Shaping a minibinder against a DUF4326 domain-containing protein

The starting design is a 91-residue minibinder that lays its first helix across a helical face of a DUF4326 domain-containing protein. Its first and third helices also meet the tail of the target chain.

Target sequence: MCYVVNKYKTEFDVDIQRGTIWGNPHKDGTRTENIERFKNHLKDEIRRGNITREMLLSLHGKRLGCTCSPLPCHGDIIAVLVNKLAGTHTELDI

Starting binder: NSALAGKSGGNGSIDEVFAEMDAEQIIRRIIRRARREARRRGLSFREFRARAYRAYRRRSPKSPAFRRMVRRILRRVLRRLERRARAAAAQ

Structure prediction before any mutation:
């Protein structure tokens, strides 16, 4: 499973904060708005070839470091995408 | 995935995953709203399920394929929720 951790409280494997290729460039809206905008940003980066299927699969089994946890963040979008691509995503928990 | 159509076609599989994520978000919204109403009005599971399907039918989805995907996931979720409700009532 790929999942998000708080980088200051838990060991992590990949930094996903601003300044990395995984970073969310959107900061102007609410947390929810910026996360939704990040999903579209991620789609665009994949379409442009800046983020490849191989790069995404390389995150499988890794802890994504962010400062947001336990609050929702853009890393949750990355983790869901990676886990679905790798076939390890659990069913929708509602 | 050994079934990829083209050598450069990997993004098609990713597009399908994003579509699934979009469908799941729609399902979350449908269930959250139906759950809130069920708690407020004391609805049975059957009445809750009917409201969820009614919400699904009123949507104008992006495409017929996407509509089918949403319905398929919704059915699976509702079956799981029904099993949970029956298990809880048996305790």
């Amino acid at each position: 499973m790929c999942y998000v951790v708080n980088k200051y409280k838990t060991e992590f494997d990949v930094d996903i904060q601003r300044g990395t290729i995984w970073g969310n460039p959107h900061k102007d809206g609410t947390r929810t708005e910026n996360i939704e905008r990040f999903k579209n940003h991620l789609k665009d980066e994949i379409r442009r070839g800046n983020i490849t299927r191989e790069m995404l699969l390389s995150l499988h089994g890794k802890r994504l470091g962010c400062t947001c946890s336990p609050l929702p963040c853009h890393g949750d979008i990355i983790a869901v995408l990676v886990n679905k691509l790798a076939g390890t995503h659990t069913e929708l928990d509602i | 995935n050994s079934a990829l159509a083209g050598k450069s076609g990997g993004n098609g599989s990713i597009d399908e995953v994003f579509a699934e994520m979009d469908a799941e978000q729609i399902i979350r919204r449908i269930i959250r709203r139906a759950r809130r109403e069920a708690r407020r009005r004391g609805l049975s599971f059957r009445e809750f399920r009917a409201r969820a399907y009614r919400a699904y039918r009123r949507r104008s989805p992006k495409s017929p394929a996407f509509r089918r995907m949403v319905r398929r996931i919704l059915r699976r979720v509702l079956r799981r929720l029904e099993r949970r409700a029956r298990a809880a009532a048996a305790q």

The binder's Ile14, Val17, Phe18 and Met21 cover a hydrophobic patch that includes target Ile46, Leu81 and Leu85, while nearby acidic side chains pair with target lysines. All structures and outcomes here are computed, and none has been checked by experiment. Each round alters the running best, initially this design. Substituted residues are always the binder's, and the partners they touch are the target's.

What happens with serine in place of Met21, histidine in place of Arg28 and glutamine in place of Arg80? Met21 rests on target Val80, Leu81 and Lys84, and both arginines hold the tail. The modelled interface deteriorates sharply, leaving no reliable pose. Serine is probably too small and polar for the patch, though the lost arginines may matter too.

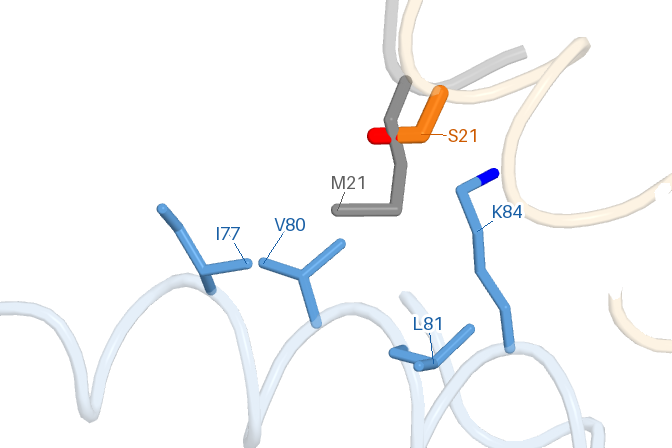
Serine (orange) in place of Met21 (gray), with target Ile77, Val80, Leu81 and Lys84 in blue. Dashes in these pictures mark polar contacts in a single prediction; the text follows the consensus of the predictions, so the two can differ.

How about glutamine in place of Phe18, tryptophan in place of Asp22 and asparagine in place of Arg76? Phe18 nestles among target Leu42, Ile46 and Leu81, Asp22 pairs with Lys39 and Lys43, and Arg76 has no steady partner. The variant ranks far lower and cannot be placed confidently, plausibly because hydrophobic packing and charge pairing go together.

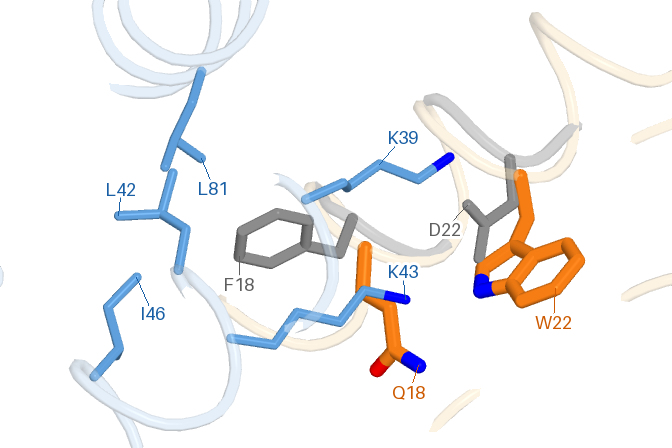
Glutamine in place of Phe18 and tryptophan in place of Asp22, overlaid on the earlier pose beside target Lys39, Leu42 and Lys43.

What of aspartate in place of Phe18, glutamine in place of Glu24 and valine in place of Arg28? Phe18 sits on the patch, Glu24 pairs with target Lys84, and Glu24 and Arg28 touch Leu92. Predicted binding is much weaker, with no dependable pose. Burying a charge at position 18 is likely costly.

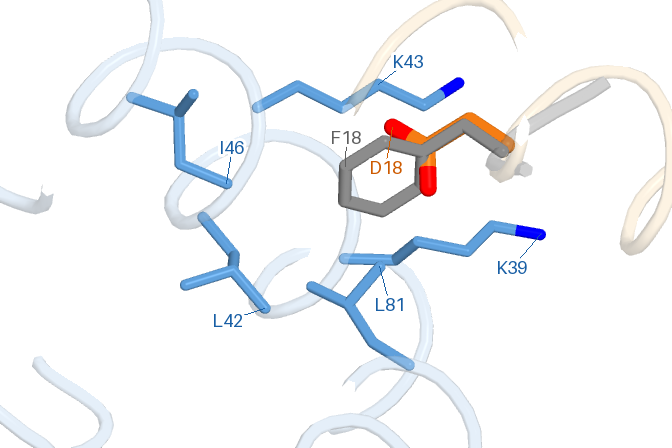
Aspartate in place of Phe18, overlaid on the earlier pose near target Leu42, Ile46 and Leu81.

What follows from proline in place of Ile14, glutamate in place of Asp22 and lysine in place of Arg80? Ile14 touches target Ile46, Arg53 and Leu85, Asp22 pairs with Lys39 and Lys43, and Arg80 with Glu91. The design ranks lower. Pro14 keeps Ile46 and Leu85, but the salt bridges at 22 and 80 vanish despite unchanged charges, suggesting that side-chain geometry matters.

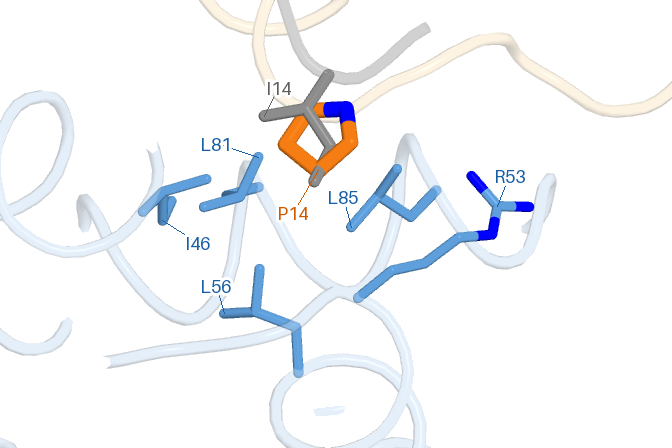
Proline in place of Ile14, near target Ile46, Arg53 and Leu85.

How does the binder fare with arginine in place of Met21, proline in place of Arg80 and phenylalanine in place of its own Leu81? The first covers the patch, the second grips the tail and the third grazes target Ile94. These are predicted to destabilize the complex greatly, and no trustworthy pose emerges. Charge on the patch and proline within a helix are both plausible causes.

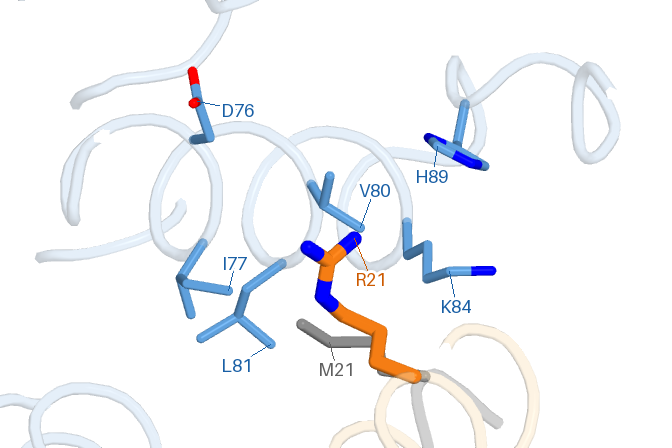
Arginine in place of Met21, overlaid on the earlier pose near target Ile77, Val80 and Lys84.

What about proline in place of Val17, aspartate in place of Glu20 and glutamine in place of Arg84? Val17 touches target Leu81 and Lys84, Glu20 pairs with Lys84, and Arg84 hydrogen-bonds to the Ile94 backbone. The modelled interface deteriorates. Asp20 keeps the salt bridge, so the cost may lie in Pro17 trading target Leu81 for Leu85, or Gln84 releasing the tail.

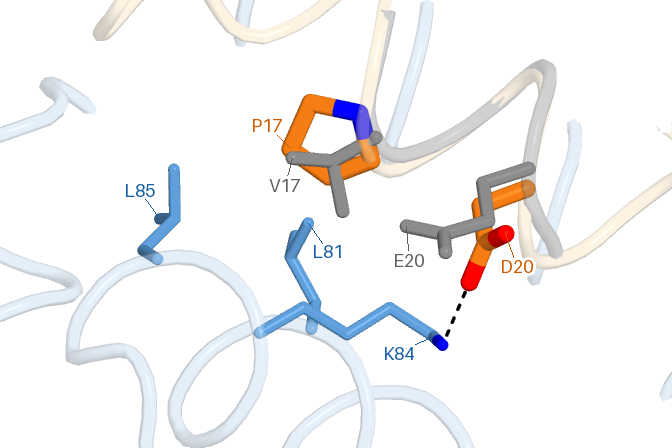
Proline in place of Val17 and aspartate in place of Glu20, beside target Leu81, Lys84 and Leu85.

And glutamine in place of Glu20, isoleucine in place of Met21 and proline in place of Ile31? The originals meet target Lys84, the patch and Ile94, respectively. This variant is predicted to bind far more weakly, and its position is uncertain. Proline may disrupt the first helix, compounding a lost charge.

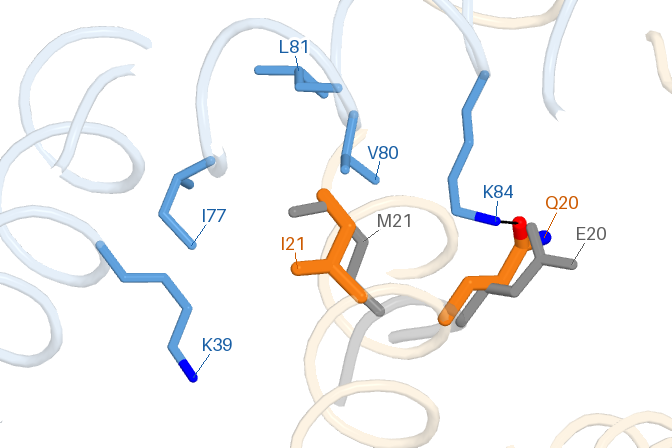
Isoleucine in place of Met21 and glutamine in place of Glu20, near target Val80, Leu81 and Lys84.

What comes of aspartate in place of Phe18, tryptophan in place of Asp22 and methionine in place of Ile31? These positions contact the patch, its bordering lysines and target Ile94, in that order. The design ranks far lower, without a convincing pose. As in the second round, losing both hydrophobic bulk at 18 and charge at 22 may be responsible.

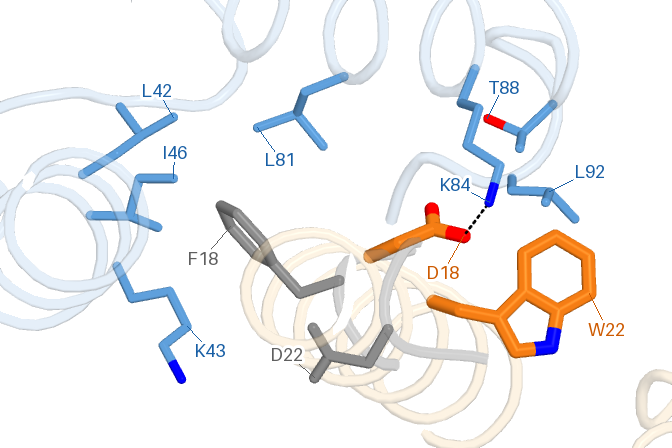
Aspartate in place of Phe18 and tryptophan in place of Asp22, with target Leu42, Lys43, Ile46 and Leu81.

What is the effect of aspartate in place of Val17, phenylalanine in place of Met21 and tyrosine in place of Arg80? Val17 and Met21 share target Leu81 and Lys84, while Arg80 pairs with Glu91. Predicted binding weakens greatly, and the pose is unresolved. An acid beside the patch and bulky rings replacing flexible chains could each contribute.

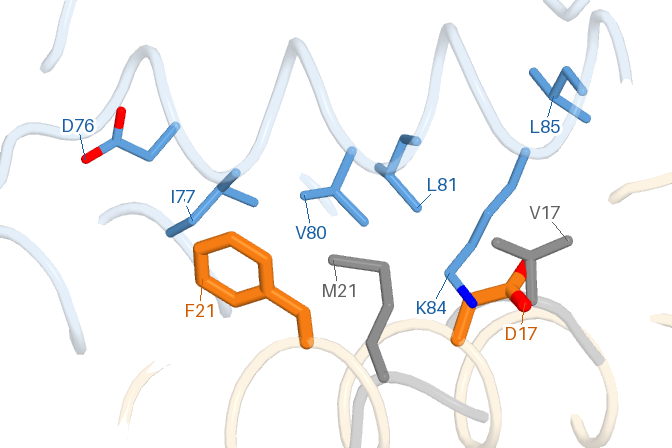
Phenylalanine in place of Met21 and aspartate in place of Val17, with target Val80, Leu81, Lys84 and Leu85.

How about lysine in place of Ile14, leucine in place of Glu24 and glutamate in place of Arg28? Ile14 lies against target Ile46, Arg53 and Leu85; the others touch Leu92, with Glu24 also bridging to Lys84. The modelled interface deteriorates severely, with no clear placement. Lys14 would bring positive charge near target Arg53, a likely mismatch.

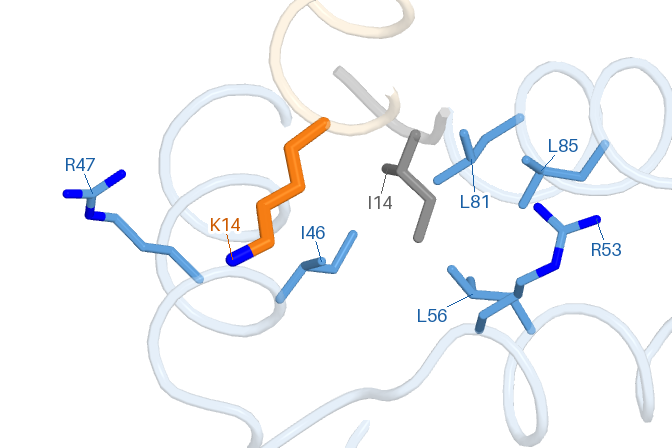
Lysine in place of Ile14, overlaid on the earlier pose near target Ile46, Arg53 and Leu85.

What happens with alanine in place of Gly10 and methionine in place of both Gly12 and Asp15? None of these, two in a loop and one on the first helix, has a steady partner. The modelled interface improves, and this becomes the running best. Met15 lies against target Lys43, Ile46 and Arg47, and Ala10 and Met12 make backbone hydrogen bonds to Arg53, while binder Ser13 and Arg84 lose their hydrogen bonds. Wider hydrophobic coverage and a less floppy loop may both help.

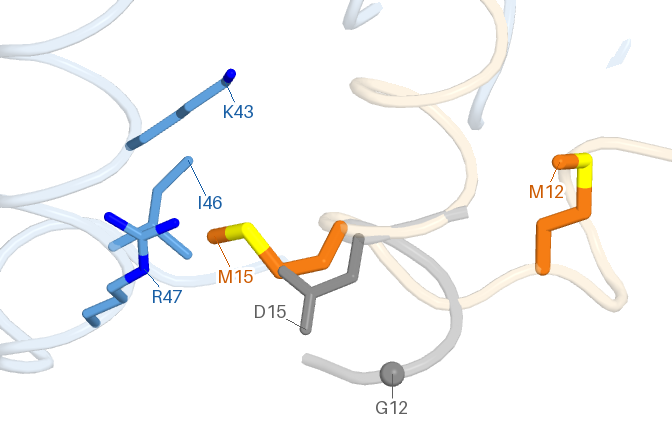
Methionine in place of Asp15 and Gly12, with target Lys43, Ile46 and Arg47.

What of proline in place of Ile14, methionine in place of Phe18 and alanine in place of Val77? The first two cover the patch, and Val77 touches target Ile94. The design is predicted to bind more tightly, so all three substitutions carry forward. Pro14 adds target Leu56, Met18 keeps most of the ring's partners, and Ile94 now packs against binder Arg80 and Leu81. Proline may suit the start of a helix, but it also appeared in the lower-ranked fourth round and cannot take sole credit.

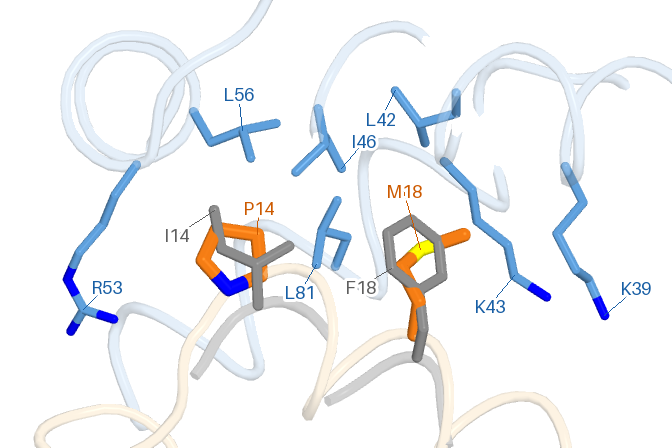
Methionine in place of Phe18 and proline in place of Ile14, with target Leu42, Ile46, Leu56 and Leu81.

What follows from threonine in place of Ser13, proline in place of Lys62 and methionine in place of Arg80? Ser13 grazes target Arg53 and Leu85, Lys62 has no steady partner, and Arg80 holds Glu91, Ile94 and the Leu92 backbone. The variant ranks far lower. The binder shifts, Met80 leaves the tail, and binder Glu20 and Asp22 lose their salt bridges. Arg80 may help anchor the pose, though the loop substitutions could also disturb it.

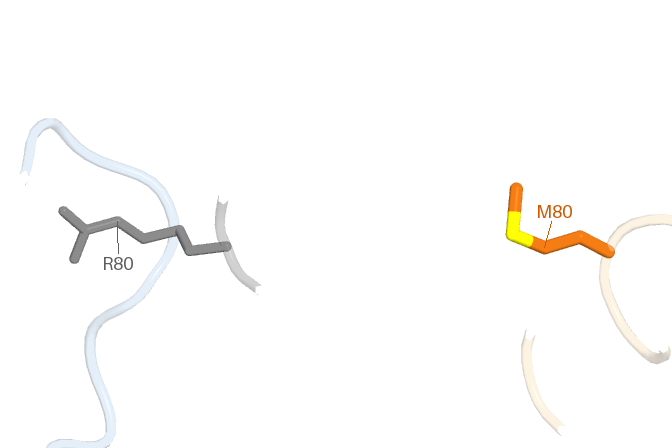
Methionine in place of Arg80, with the old binder overlaid on the new pose and no target residue near enough to draw.

And valine in place of Glu20, histidine in place of Arg72 and, again, methionine in place of Arg80? Glu20 pairs with target Lys84 and Arg80 with Glu91, while Arg72 makes no lasting contact. This is predicted to weaken binding. Val20 only brushes Lys84 and Met80 retains just Ile94, pointing to lost polar contacts as the cost.

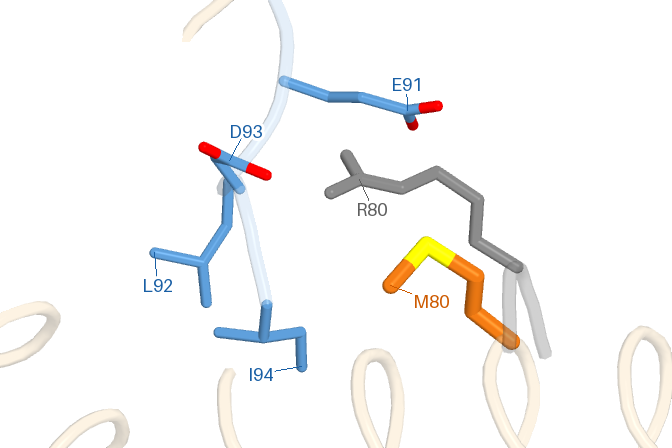
Methionine in place of Arg80, beside target Glu91, Leu92, Asp93 and Ile94.

How does the design fare with threonine in place of Ser13, valine in place of Ile27 and histidine in place of Arg72? Of these, only Ile27 has a firm contact, with target Leu92. Predicted binding is essentially unchanged, and the running best stays. Val27 still reaches Leu92 and Thr13 remains peripheral, which probably explains the tolerance.

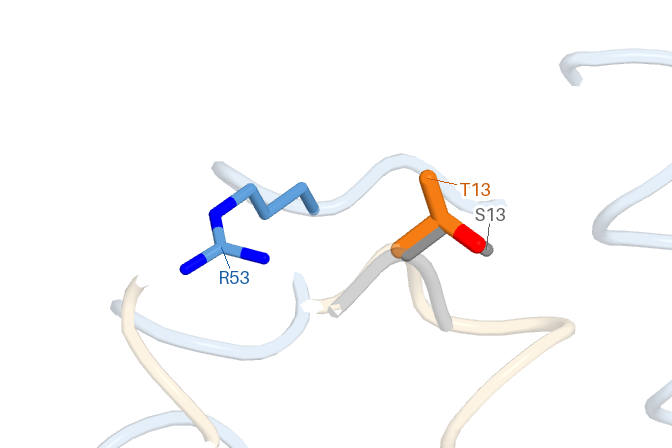
Threonine in place of Ser13, near target Arg53.

What about phenylalanine in place of Met18, lysine in place of Asp22 and leucine in place of Arg84? Met18 sits on the patch, Asp22 pairs with target Lys39 and Lys43, and Arg84 skims Ile94. The modelled interface deteriorates. Phe18 still packs, but binder Met21 loses some contacts and Lys22 finds no partner. Reversing a charge beside the target's lysines is the likeliest cause.

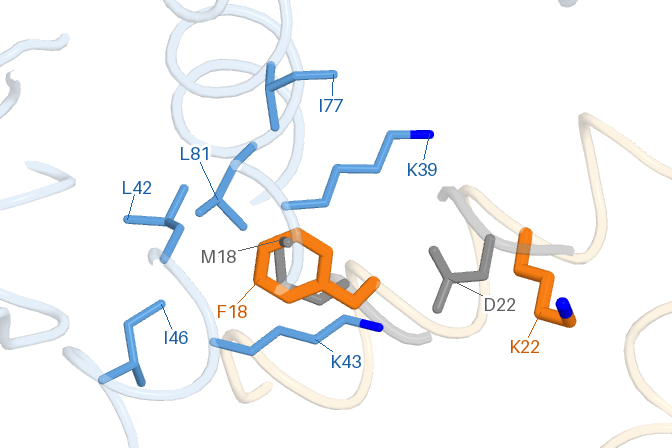
Phenylalanine in place of Met18 and lysine in place of Asp22, with target Lys39, Leu42, Lys43 and Leu81.

What comes of phenylalanine in place of both Met21 and Arg28, with aspartate in place of Glu24? Met21 now spans target Ile77, Val80, Leu81 and Lys84; the others touch Leu92, and Glu24 pairs with Lys84. The result ranks far lower. Asp24 keeps its partners, but Phe28 moves to Ile94 and Phe21 gives up target Leu81 and Lys84 for Lys39. A rigid ring may fit this spot less well than methionine.

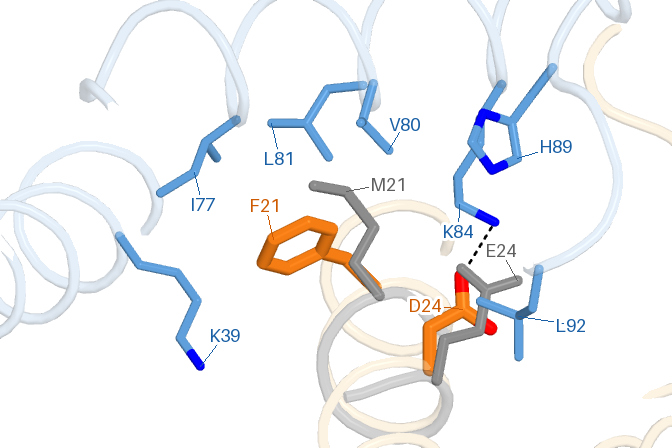
Phenylalanine in place of Met21 and aspartate in place of Glu24, with target Lys39, Ile77, Val80, Lys84 and Leu92.

How about tyrosine in place of both Ser13 and Gln25, with methionine in place of Glu24? Ser13 is peripheral, Gln25 hydrogen-bonds to target Glu36 and Lys39, and Glu24 holds Lys84 and Leu92. These are predicted to destabilize the complex greatly. The tyrosines make only glancing contact, Met24 turns to Ile94, and binder Ile27 and Arg28 release Leu92. The lost polar links may have kept helix and tail aligned.

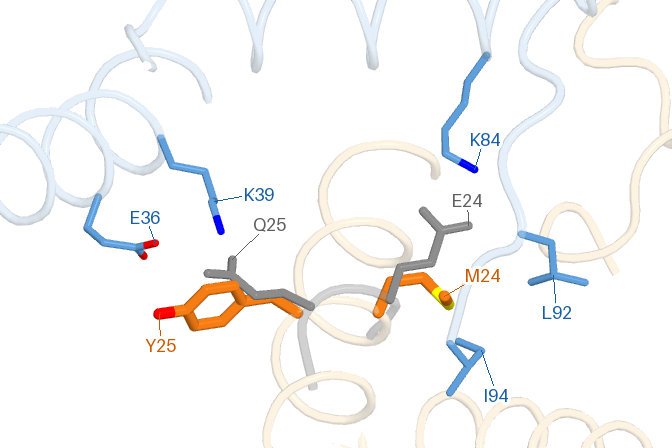
Methionine in place of Glu24 and tyrosine in place of Gln25, with target Glu36, Lys39, Lys84, Leu92 and Ile94.

What happens with proline in place of Met15 and valine in place of both Glu20 and Ile27? Met15 covers target Lys43, Ile46 and Arg47, Glu20 pairs with Lys84, and Ile27 touches Leu92. The variant is predicted to bind far more weakly and has no credible pose. Val27 was tolerated earlier, so suspicion falls on the lost acid and on a second proline directly after binder Pro14.

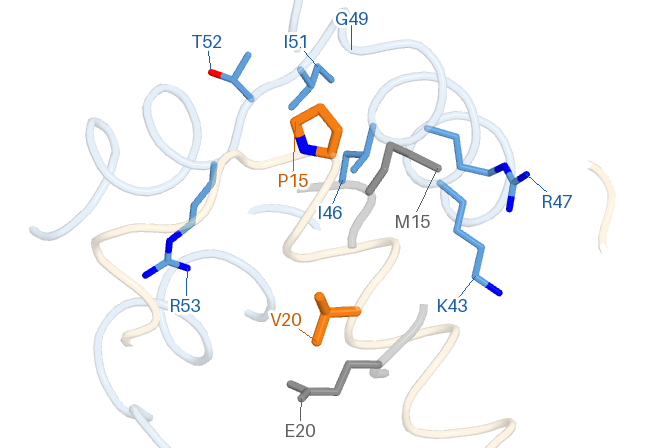
Proline in place of Met15 and valine in place of Glu20, with target Lys43, Ile46, Arg47 and Arg53.

The best design overall comes from the twelfth round and ranks far higher than the start, with a confidently predicted interface. It carries Ala10, Met12, Pro14, Met15, Met18 and Ala77.

Final binder: NSALAGKSGANMSPMEVMAEMDAEQIIRRIIRRARREARRRGLSFREFRARAYRAYRRRSPKSPAFRRMVRRILRRALRRLERRARAAAAQ

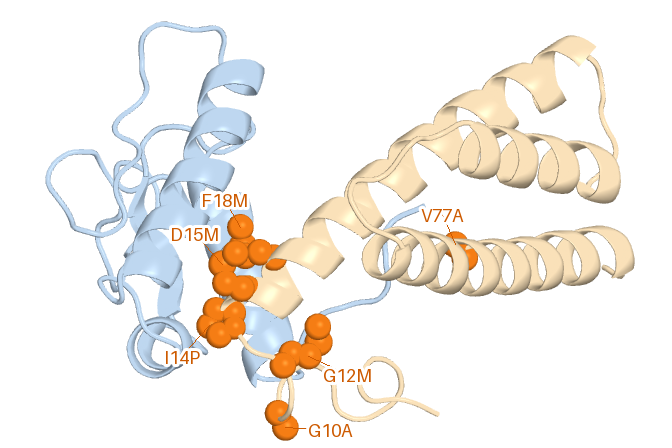
The final complex, with the target pale blue, the binder pale orange and side chains that differ from the start as orange spheres.

The predictions favor a nonpolar stripe at binder positions 14, 15, 17, 18 and 21: proline at the helix start, valine at 17 and flexible methionines at the others, with the preceding loop hydrogen-bonding to target Arg53. Around that stripe they favor acids at 20 and 24 for target Lys84, aspartate at 22 for target Lys39 and Lys43, and glutamine at 25 for target Glu36 and Lys39. The target's tail is best held by arginine at 80, supported by packing from binder positions 27, 28 and 81. Because substitutions came in groups, each preference is an inference. Together they argue against charged or small polar residues in the stripe, a ring at 21, proline in mid-helix and the removal of the bordering salt bridges.